# Shaping a minibinder for Mini-ribonuclease 3

Target, Mini-ribonuclease 3 from Bacillota: MVERIVNQQEKAYRLPPLTLAYVGDAVWELAVRHYLVENGETQPRRLHRLAVERVRAKSQADRLRQIREELSDQEREVVRRGRNAKSNSIPRSASVADYRASTGIEALLGYLYLADQKERLNEILQLLLQVEETDKQ

Starting binder, 68 residues: QNFKFTKPLIEFGELFVETANHIVENKYSDEEVLAELKAFVENLADTEEQEKFFEYLAKKFLEERAKQ

Predicted complex (target, then binder):
């Protein structure tokens, strides 16, 4: 039991940060959609619009900044690795800082998912979902 | 300015260069530049030394931009 858990965490931690972020993007999208449905949003076009707003890089960056103190040292290191991973695909109109920060939080979510840290993943997701957006214009 | 250029500080500087190039390539307005620089330090600086290095780099970038 303990040895299997440690091996799974070590395997997930060794994955490339952009691979972790790729998984974390789906984890976040699912969590956002689940949250919206639970809060009464049943019309697909409205669900899509509200979900898109929450998955934007700026929204994720703002949410990460607000929960940063709740992260462990290991979790902050995973975020840093995702943030610093080199990518050639930042859109010309996008903020580099927002894009990098969003990749950092997605890497953390992907890590927690693949490491099978279900309780911690849920804690982080609840913190991110409860954060109010600061820029709606 | 006397900075100790450890690997983390060099990586931080490389992120700043990426940001500066992005600003220039996409012809950001003055307002967009200031917003991007604020987002940079708020989201990417983890240590006081990185914040001080950011202040130095941002000042130099803005001075050079003003000459153009």

The target site combines a loop, Ile90 to Ser95, with helices bearing nonpolar Val96, Ala97 and Ala101 and positively charged Arg65, Arg68, Arg80, Arg83 and Arg100. The binder meets it with two helices and their adjoining loops.

Every structure, gain, loss and tie described here is computed rather than measured. Each mutant is made from, and compared with, the best design so far, called the template.

## T19L

Problem: What happens when leucine replaces Thr19 in the binder's first helix?

Solution: The calculation is indifferent, and the template stays. Threonine only grazes the target's Val96, whereas leucine rests against it, but the added contact brings no clear advantage.

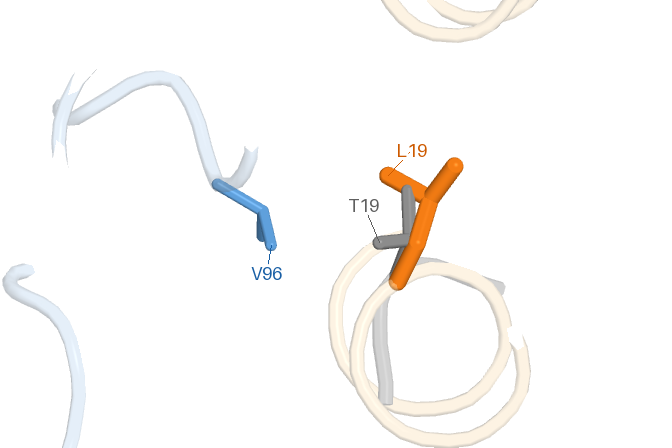
T19L beside the target's Val96, with the old side chain gray, the new one orange and target residues blue. Dashes in these pictures mark polar contacts in a single prediction; the text follows the consensus of the predictions, so the two can differ.

## A39L

Problem: How does leucine fare in place of Ala39, in the binder's second helix?

Solution: It is neither favored nor disfavored, so alanine stays. Despite its size, leucine merely brushes the target's Ser95, Ala97 and Asp98, just as alanine does.

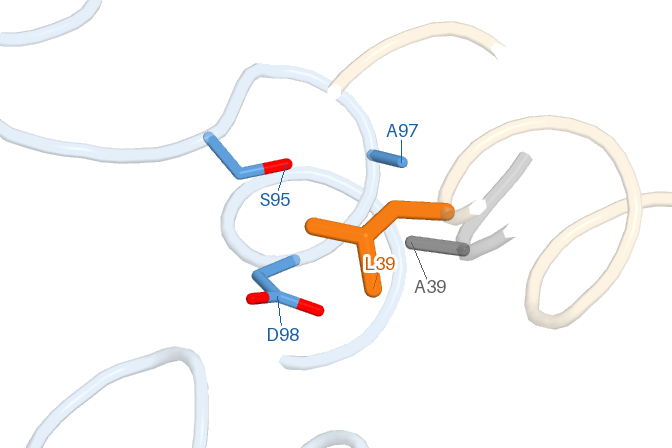
A39L near the target's Ser95, Ala97 and Asp98.

## A39W

Problem: What does tryptophan do at the same position?

Solution: The calculation disfavors it. Alanine's light contacts give way to a binder that cannot be reliably placed. The rigid double ring may be too bulky for a space that tolerates leucine.

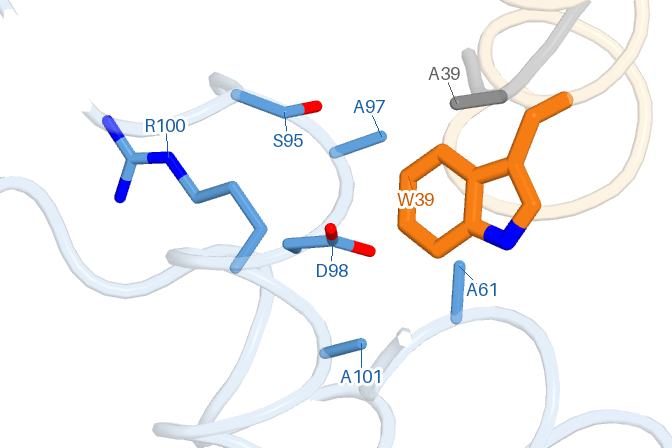
A39W among target residues including Ser95, Ala97 and Asp98.

## Y28V

Problem: What follows when the binder's loop residue Tyr28 becomes valine?

Solution: This mutant is disfavored. Tyrosine hydrogen-bonds to the backbone of the target's Ala94, while valine yields no dependable model of the complex. Its short side chain probably cannot reach the target loop.

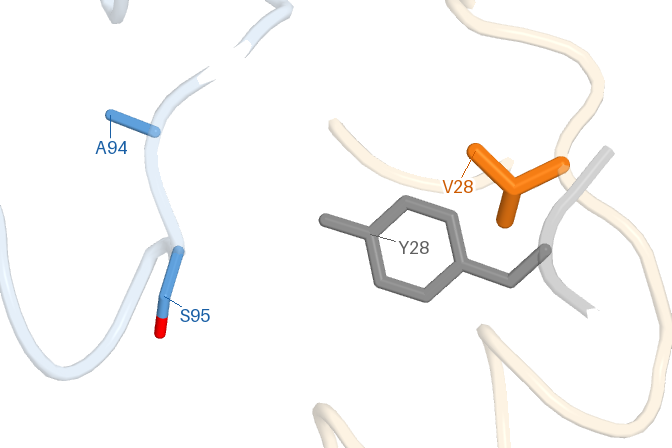
Y28V beside the target's Ala94 and Ser95.

## T19M and Y28F

Problem: How does the binder respond to methionine at 19 together with phenylalanine at 28?

Solution: The pair is strongly favored by the calculation and becomes the template. Met19 settles against the target's Val96, which threonine hardly reaches. Phe28 keeps an aromatic ring but gives up the hydrogen bond, only skimming the target's Arg92 and Ala94. Better nonpolar packing is a plausible cause, though neither mutation is tested alone.

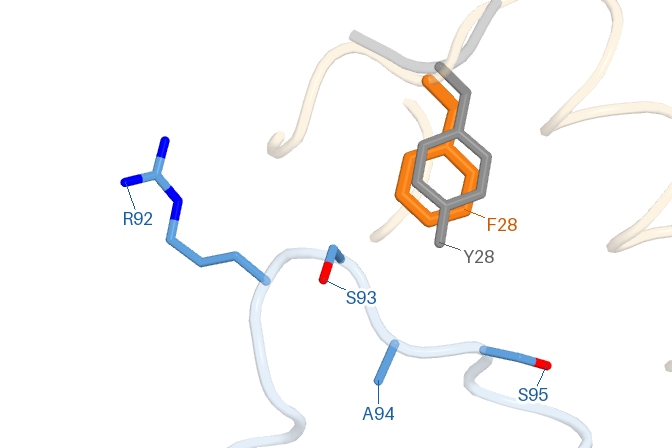
Y28F beside the target loop from Arg92 to Ser95.

## A45L and D46Y

Problem: What comes of changing the binder's loop residues Ala45 and Asp46 to leucine and tyrosine?

Solution: The calculation disfavors the combination. Leu45 loses alanine's faint contact with the target's Arg68. Tyr46 lies against that arginine and hydrogen-bonds to it, but aspartate's salt bridge to the target's Arg83 is gone. The missing charge may matter, although contacts also shift elsewhere, with the binder's His22 releasing the target's Arg92.

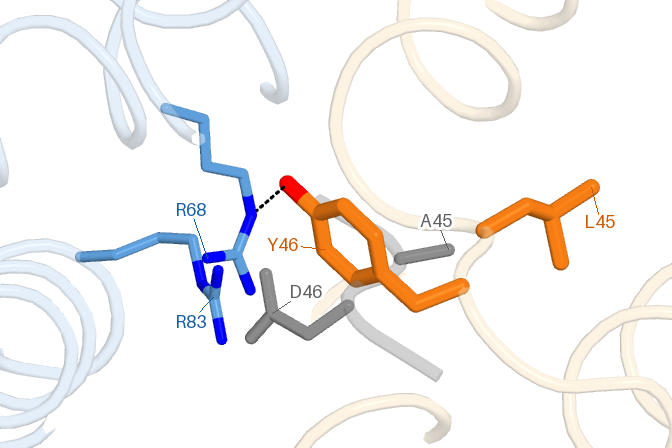
A45L and D46Y with the target's Arg68 and Arg83.

## E36Y and L44Q

Problem: What if Glu36 becomes tyrosine and Leu44 becomes glutamine, both in the binder's second helix?

Solution: This mutant is heavily disfavored, and its placement is uncertain. In the template, Glu36 hydrogen-bonds to the target's Ser95 and the backbone of Val96 and Ala97, while Leu44 leans on the target's Arg83 and Ala97. A carboxylate suits the exposed backbone NH groups at the start of a helix, and leucine suits a nonpolar patch, so either loss could be responsible.

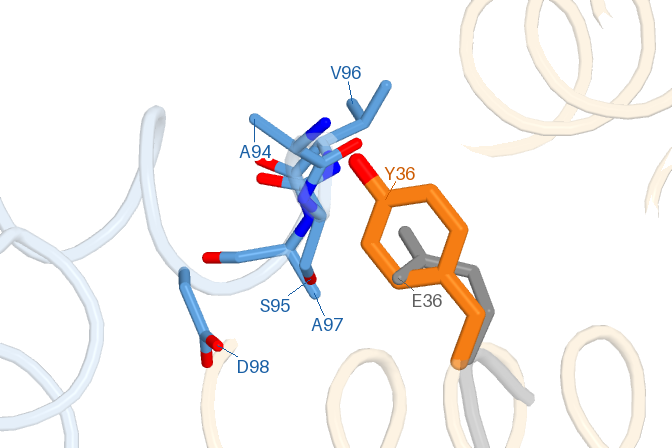
E36Y, overlaid on the template's pose, near the target's Ala94 to Asp98.

## M19I

Problem: How does isoleucine compare with the binder's Met19?

Solution: The calculation strongly disfavors it. Methionine's contact with the target's Val96 gives way to an unsettled complex. Both side chains are nonpolar, so shape is the likely issue: isoleucine is shorter and branches next to the backbone.

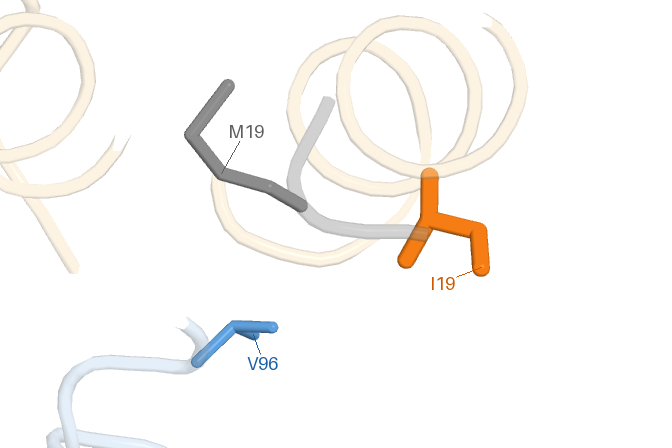
M19I, overlaid on the template's pose, beside the target's Val96.

## L44Y

Problem: What is the effect of tyrosine in place of the binder's Leu44?

Solution: It is disfavored by a wide margin. Leucine fits against the target's Arg83 and Ala97, with its backbone hydrogen-bonded to that arginine. The mutant has no trustworthy placement, perhaps because a broad, stiff ring cannot fit there.

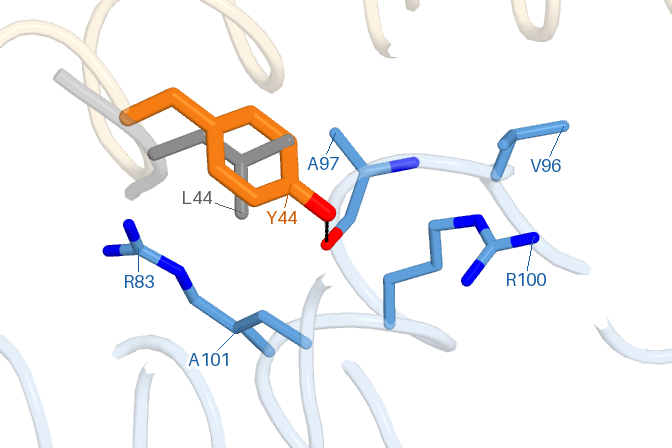
L44Y among target residues including Arg83, Ala97 and Arg100.

## E42D and L44E

Problem: How do aspartate at 42 and glutamate at 44 fare in the binder's second helix?

Solution: Together they are strongly disfavored. The template's Glu42 backbone hydrogen-bonds to the target's Arg68, and Leu44 covers the target's Ala97, but the mutant's contacts cannot be assigned. Burying a charge at 44 may be costly, and aspartate tends to weaken helices. The two effects are not separated here.

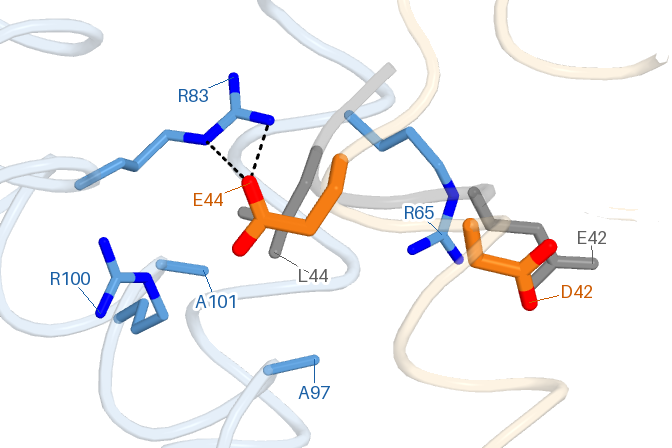
E42D and L44E with target residues including Arg65, Arg83 and Ala97.

## H22K

Problem: What happens when lysine replaces His22 in the binder's first helix?

Solution: The calculation disfavors this sharply. Histidine nestles among the target's Ile90, Arg92 and Val96 and hydrogen-bonds to the backbone of Arg92 and Ala94. Lysine leaves the binder's position in doubt, presumably because a flexible, charged chain cannot reproduce the ring's fit and bonding geometry.

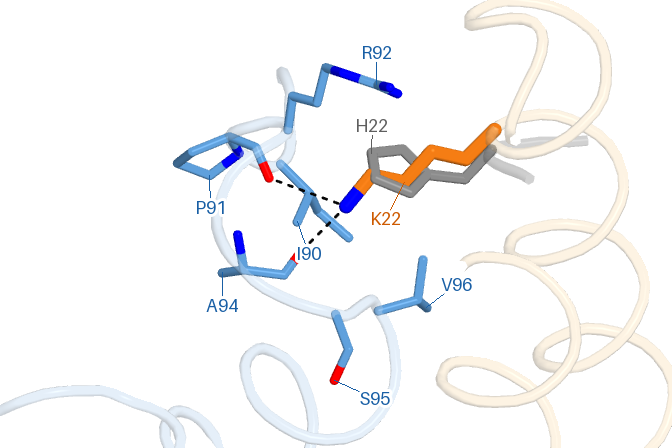
H22K among target residues including Ile90, Arg92, Ala94 and Val96.

## F28W

Problem: What does tryptophan do in place of the binder's Phe28?

Solution: It is favored by the calculation and joins the template. Where phenylalanine only skims the target loop, tryptophan lies against Ser93 and Ala94. The larger ring's reach seems to outweigh a lost contact between the binder's Asn43 and the target's Ala101.

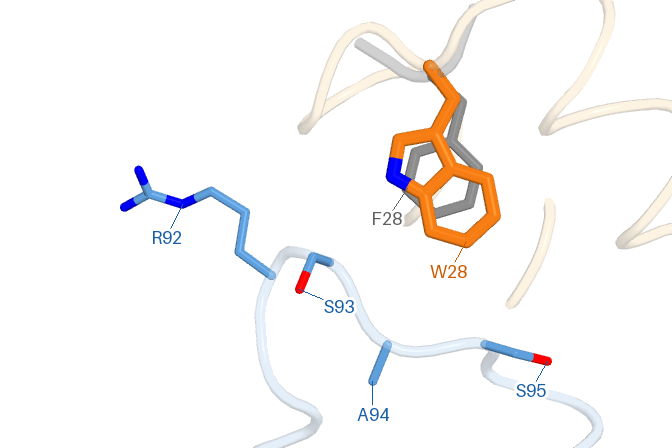
F28W beside the target loop from Arg92 to Ser95.

## N26E

Problem: How does glutamate fare in place of Asn26, in the binder's first helix?

Solution: The mutation is disfavored. Glutamate keeps asparagine's packing against the target's Arg92 and adds a salt bridge, so the local contacts do not explain the result. Nearby, the target's Ile90 trades contact with the binder's His22 for Glu18, which may signal a poorer fit.

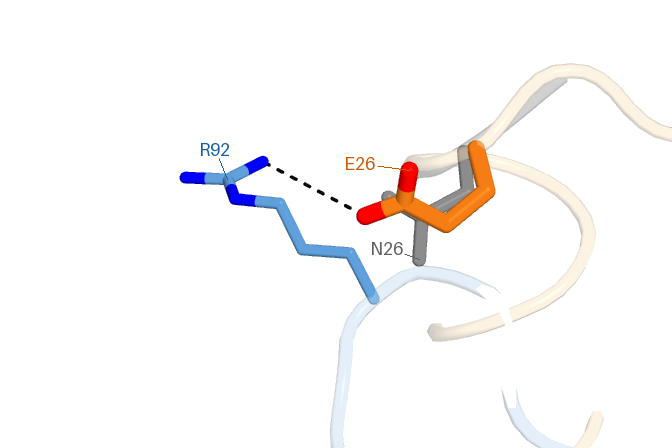
N26E beside the target's Arg92.

## F40V

Problem: What if Phe40, in the binder's second helix, becomes valine?

Solution: The calculation heavily disfavors it. Both residues touch the target's Ala97, but the binder's Glu42 and Asn43 lose hydrogen bonds to the target's Arg68 and Asp98, respectively. The large ring may brace the helix so that its neighbors line up.

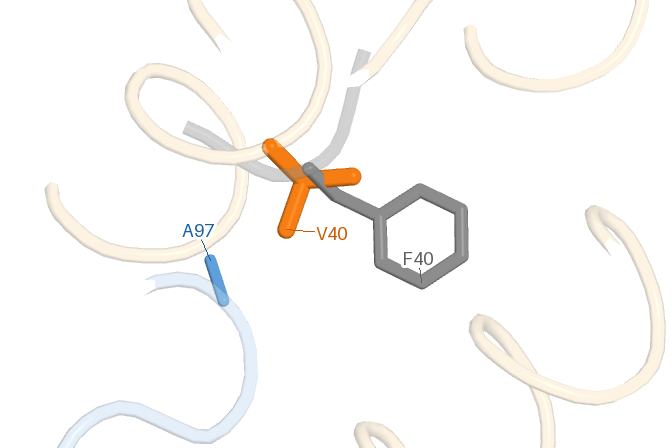
F40V beside the target's Ala97.

## L44D

Problem: What follows when the binder's Leu44 becomes aspartate?

Solution: Aspartate is strongly disfavored. Leucine in this template contacts the target's Ala97 and Ala101, whereas the mutant finds no convincing arrangement. Despite the surrounding arginines, a short, charged side chain is probably a poor partner for these methyl groups.

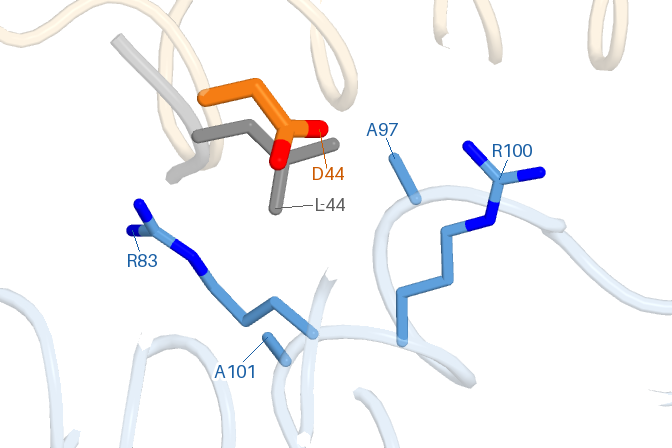
L44D with the target's Arg83, Ala97, Arg100 and Ala101.

## L44M

Problem: What follows when the binder's Leu44 becomes methionine?

Solution: The calculation favors it, making this mutant the template. Met44 keeps the backbone hydrogen bond to the target's Arg83 and the contact with Ala97, and lies along Arg83 and Arg100 instead of Ala101. Its flexible chain plausibly suits the arginines' nonpolar stems. The binder's Glu42 also gains a salt bridge to the target's Arg65, and its Asn43 gains hydrogen bonds to the target's Arg83 and Ala97.

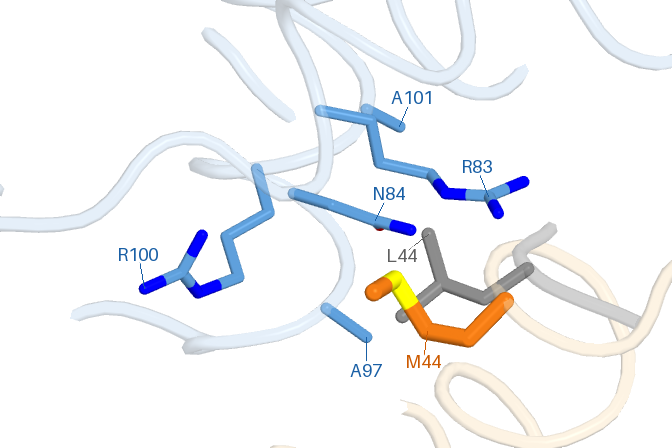
L44M among target residues including Arg83, Ala97 and Arg100.

## D46L

Problem: How does leucine compare with the binder's loop residue Asp46?

Solution: It is disfavored by a large margin. Aspartate forms a salt bridge with the target's Arg83, while leucine finds no lasting partner. The binder's Glu42 also loses its bridge to the target's Arg65, suggesting that Asp46 helps anchor this end of the interface.

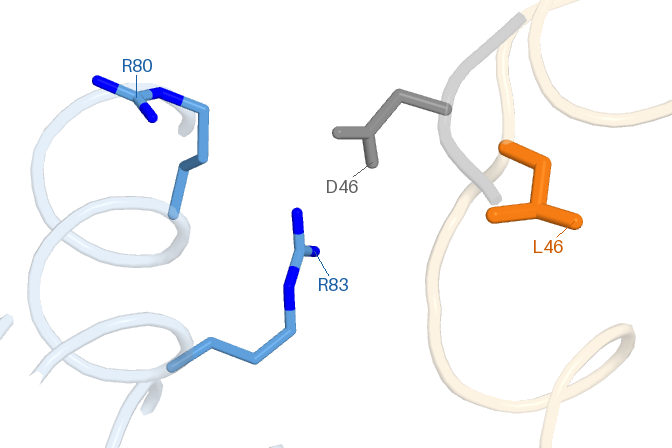
D46L near the target's Arg80 and Arg83.

## E36Q and E42W

Problem: What happens when the binder's Glu36 becomes glutamine and Glu42 becomes tryptophan?

Solution: The calculation strongly disfavors the pair and offers no reliable complex. Glutamine may weaken Glu36's hydrogen bonds to the target's Ser95, Val96 and Ala97, and tryptophan cannot form Glu42's salt bridge with the target's Arg65. Either change, or both, could account for the drop.

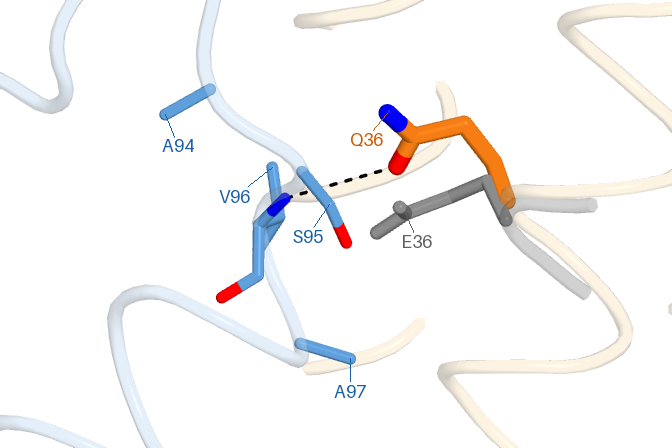
E36Q beside the target's Ala94 to Ala97.

## The best design: T19M, Y28W and L44M

The calculation strongly favors this design over the start and models its interface with confidence.

Final sequence: QNFKFTKPLIEFGELFVEMANHIVENKWSDEEVLAELKAFVENMADTEEQEKFFEYLAKKFLEERAKQ

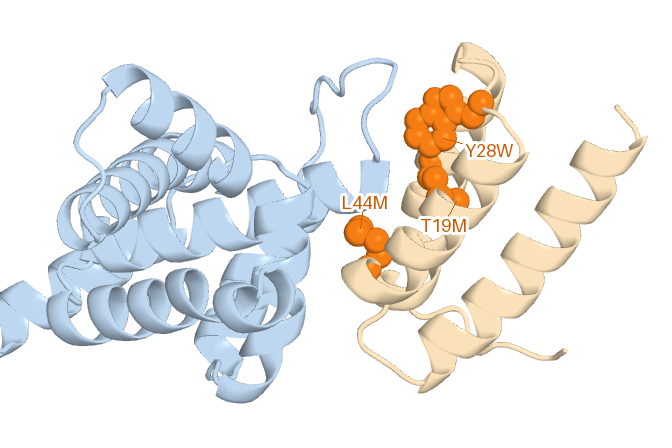
The whole final complex, with the target pale blue, the binder pale orange and side chains that differ from the start as orange spheres.

## What this target wants from a binder

The predictions favor flexible nonpolar side chains on the target's helical patch, with binder Met19 against Val96 and binder Met44 against Ala97 and the flanking arginines, alongside the binder's aromatic Phe40. At the target loop they favor rings: the binder's His22 for packing and hydrogen bonds to the backbone, and its Trp28 for reach.

They also favor keeping the polar anchors. The binder's Glu36 engages the target's Ser95 to Ala97, and its Asp46 pairs with the target's Arg83. The binder's Glu18, Glu42 and Asn43 add modelled polar contacts, though none is tested alone.

The binder changes to avoid, by these predictions, are charge or a rigid ring at 44, isoleucine at 19, lysine at 22, valine at 28 or 40, tryptophan at 39 and loss of the acid at 46. Even on this arginine-rich surface, an extra salt bridge need not improve predicted binding, as glutamate at 26 shows.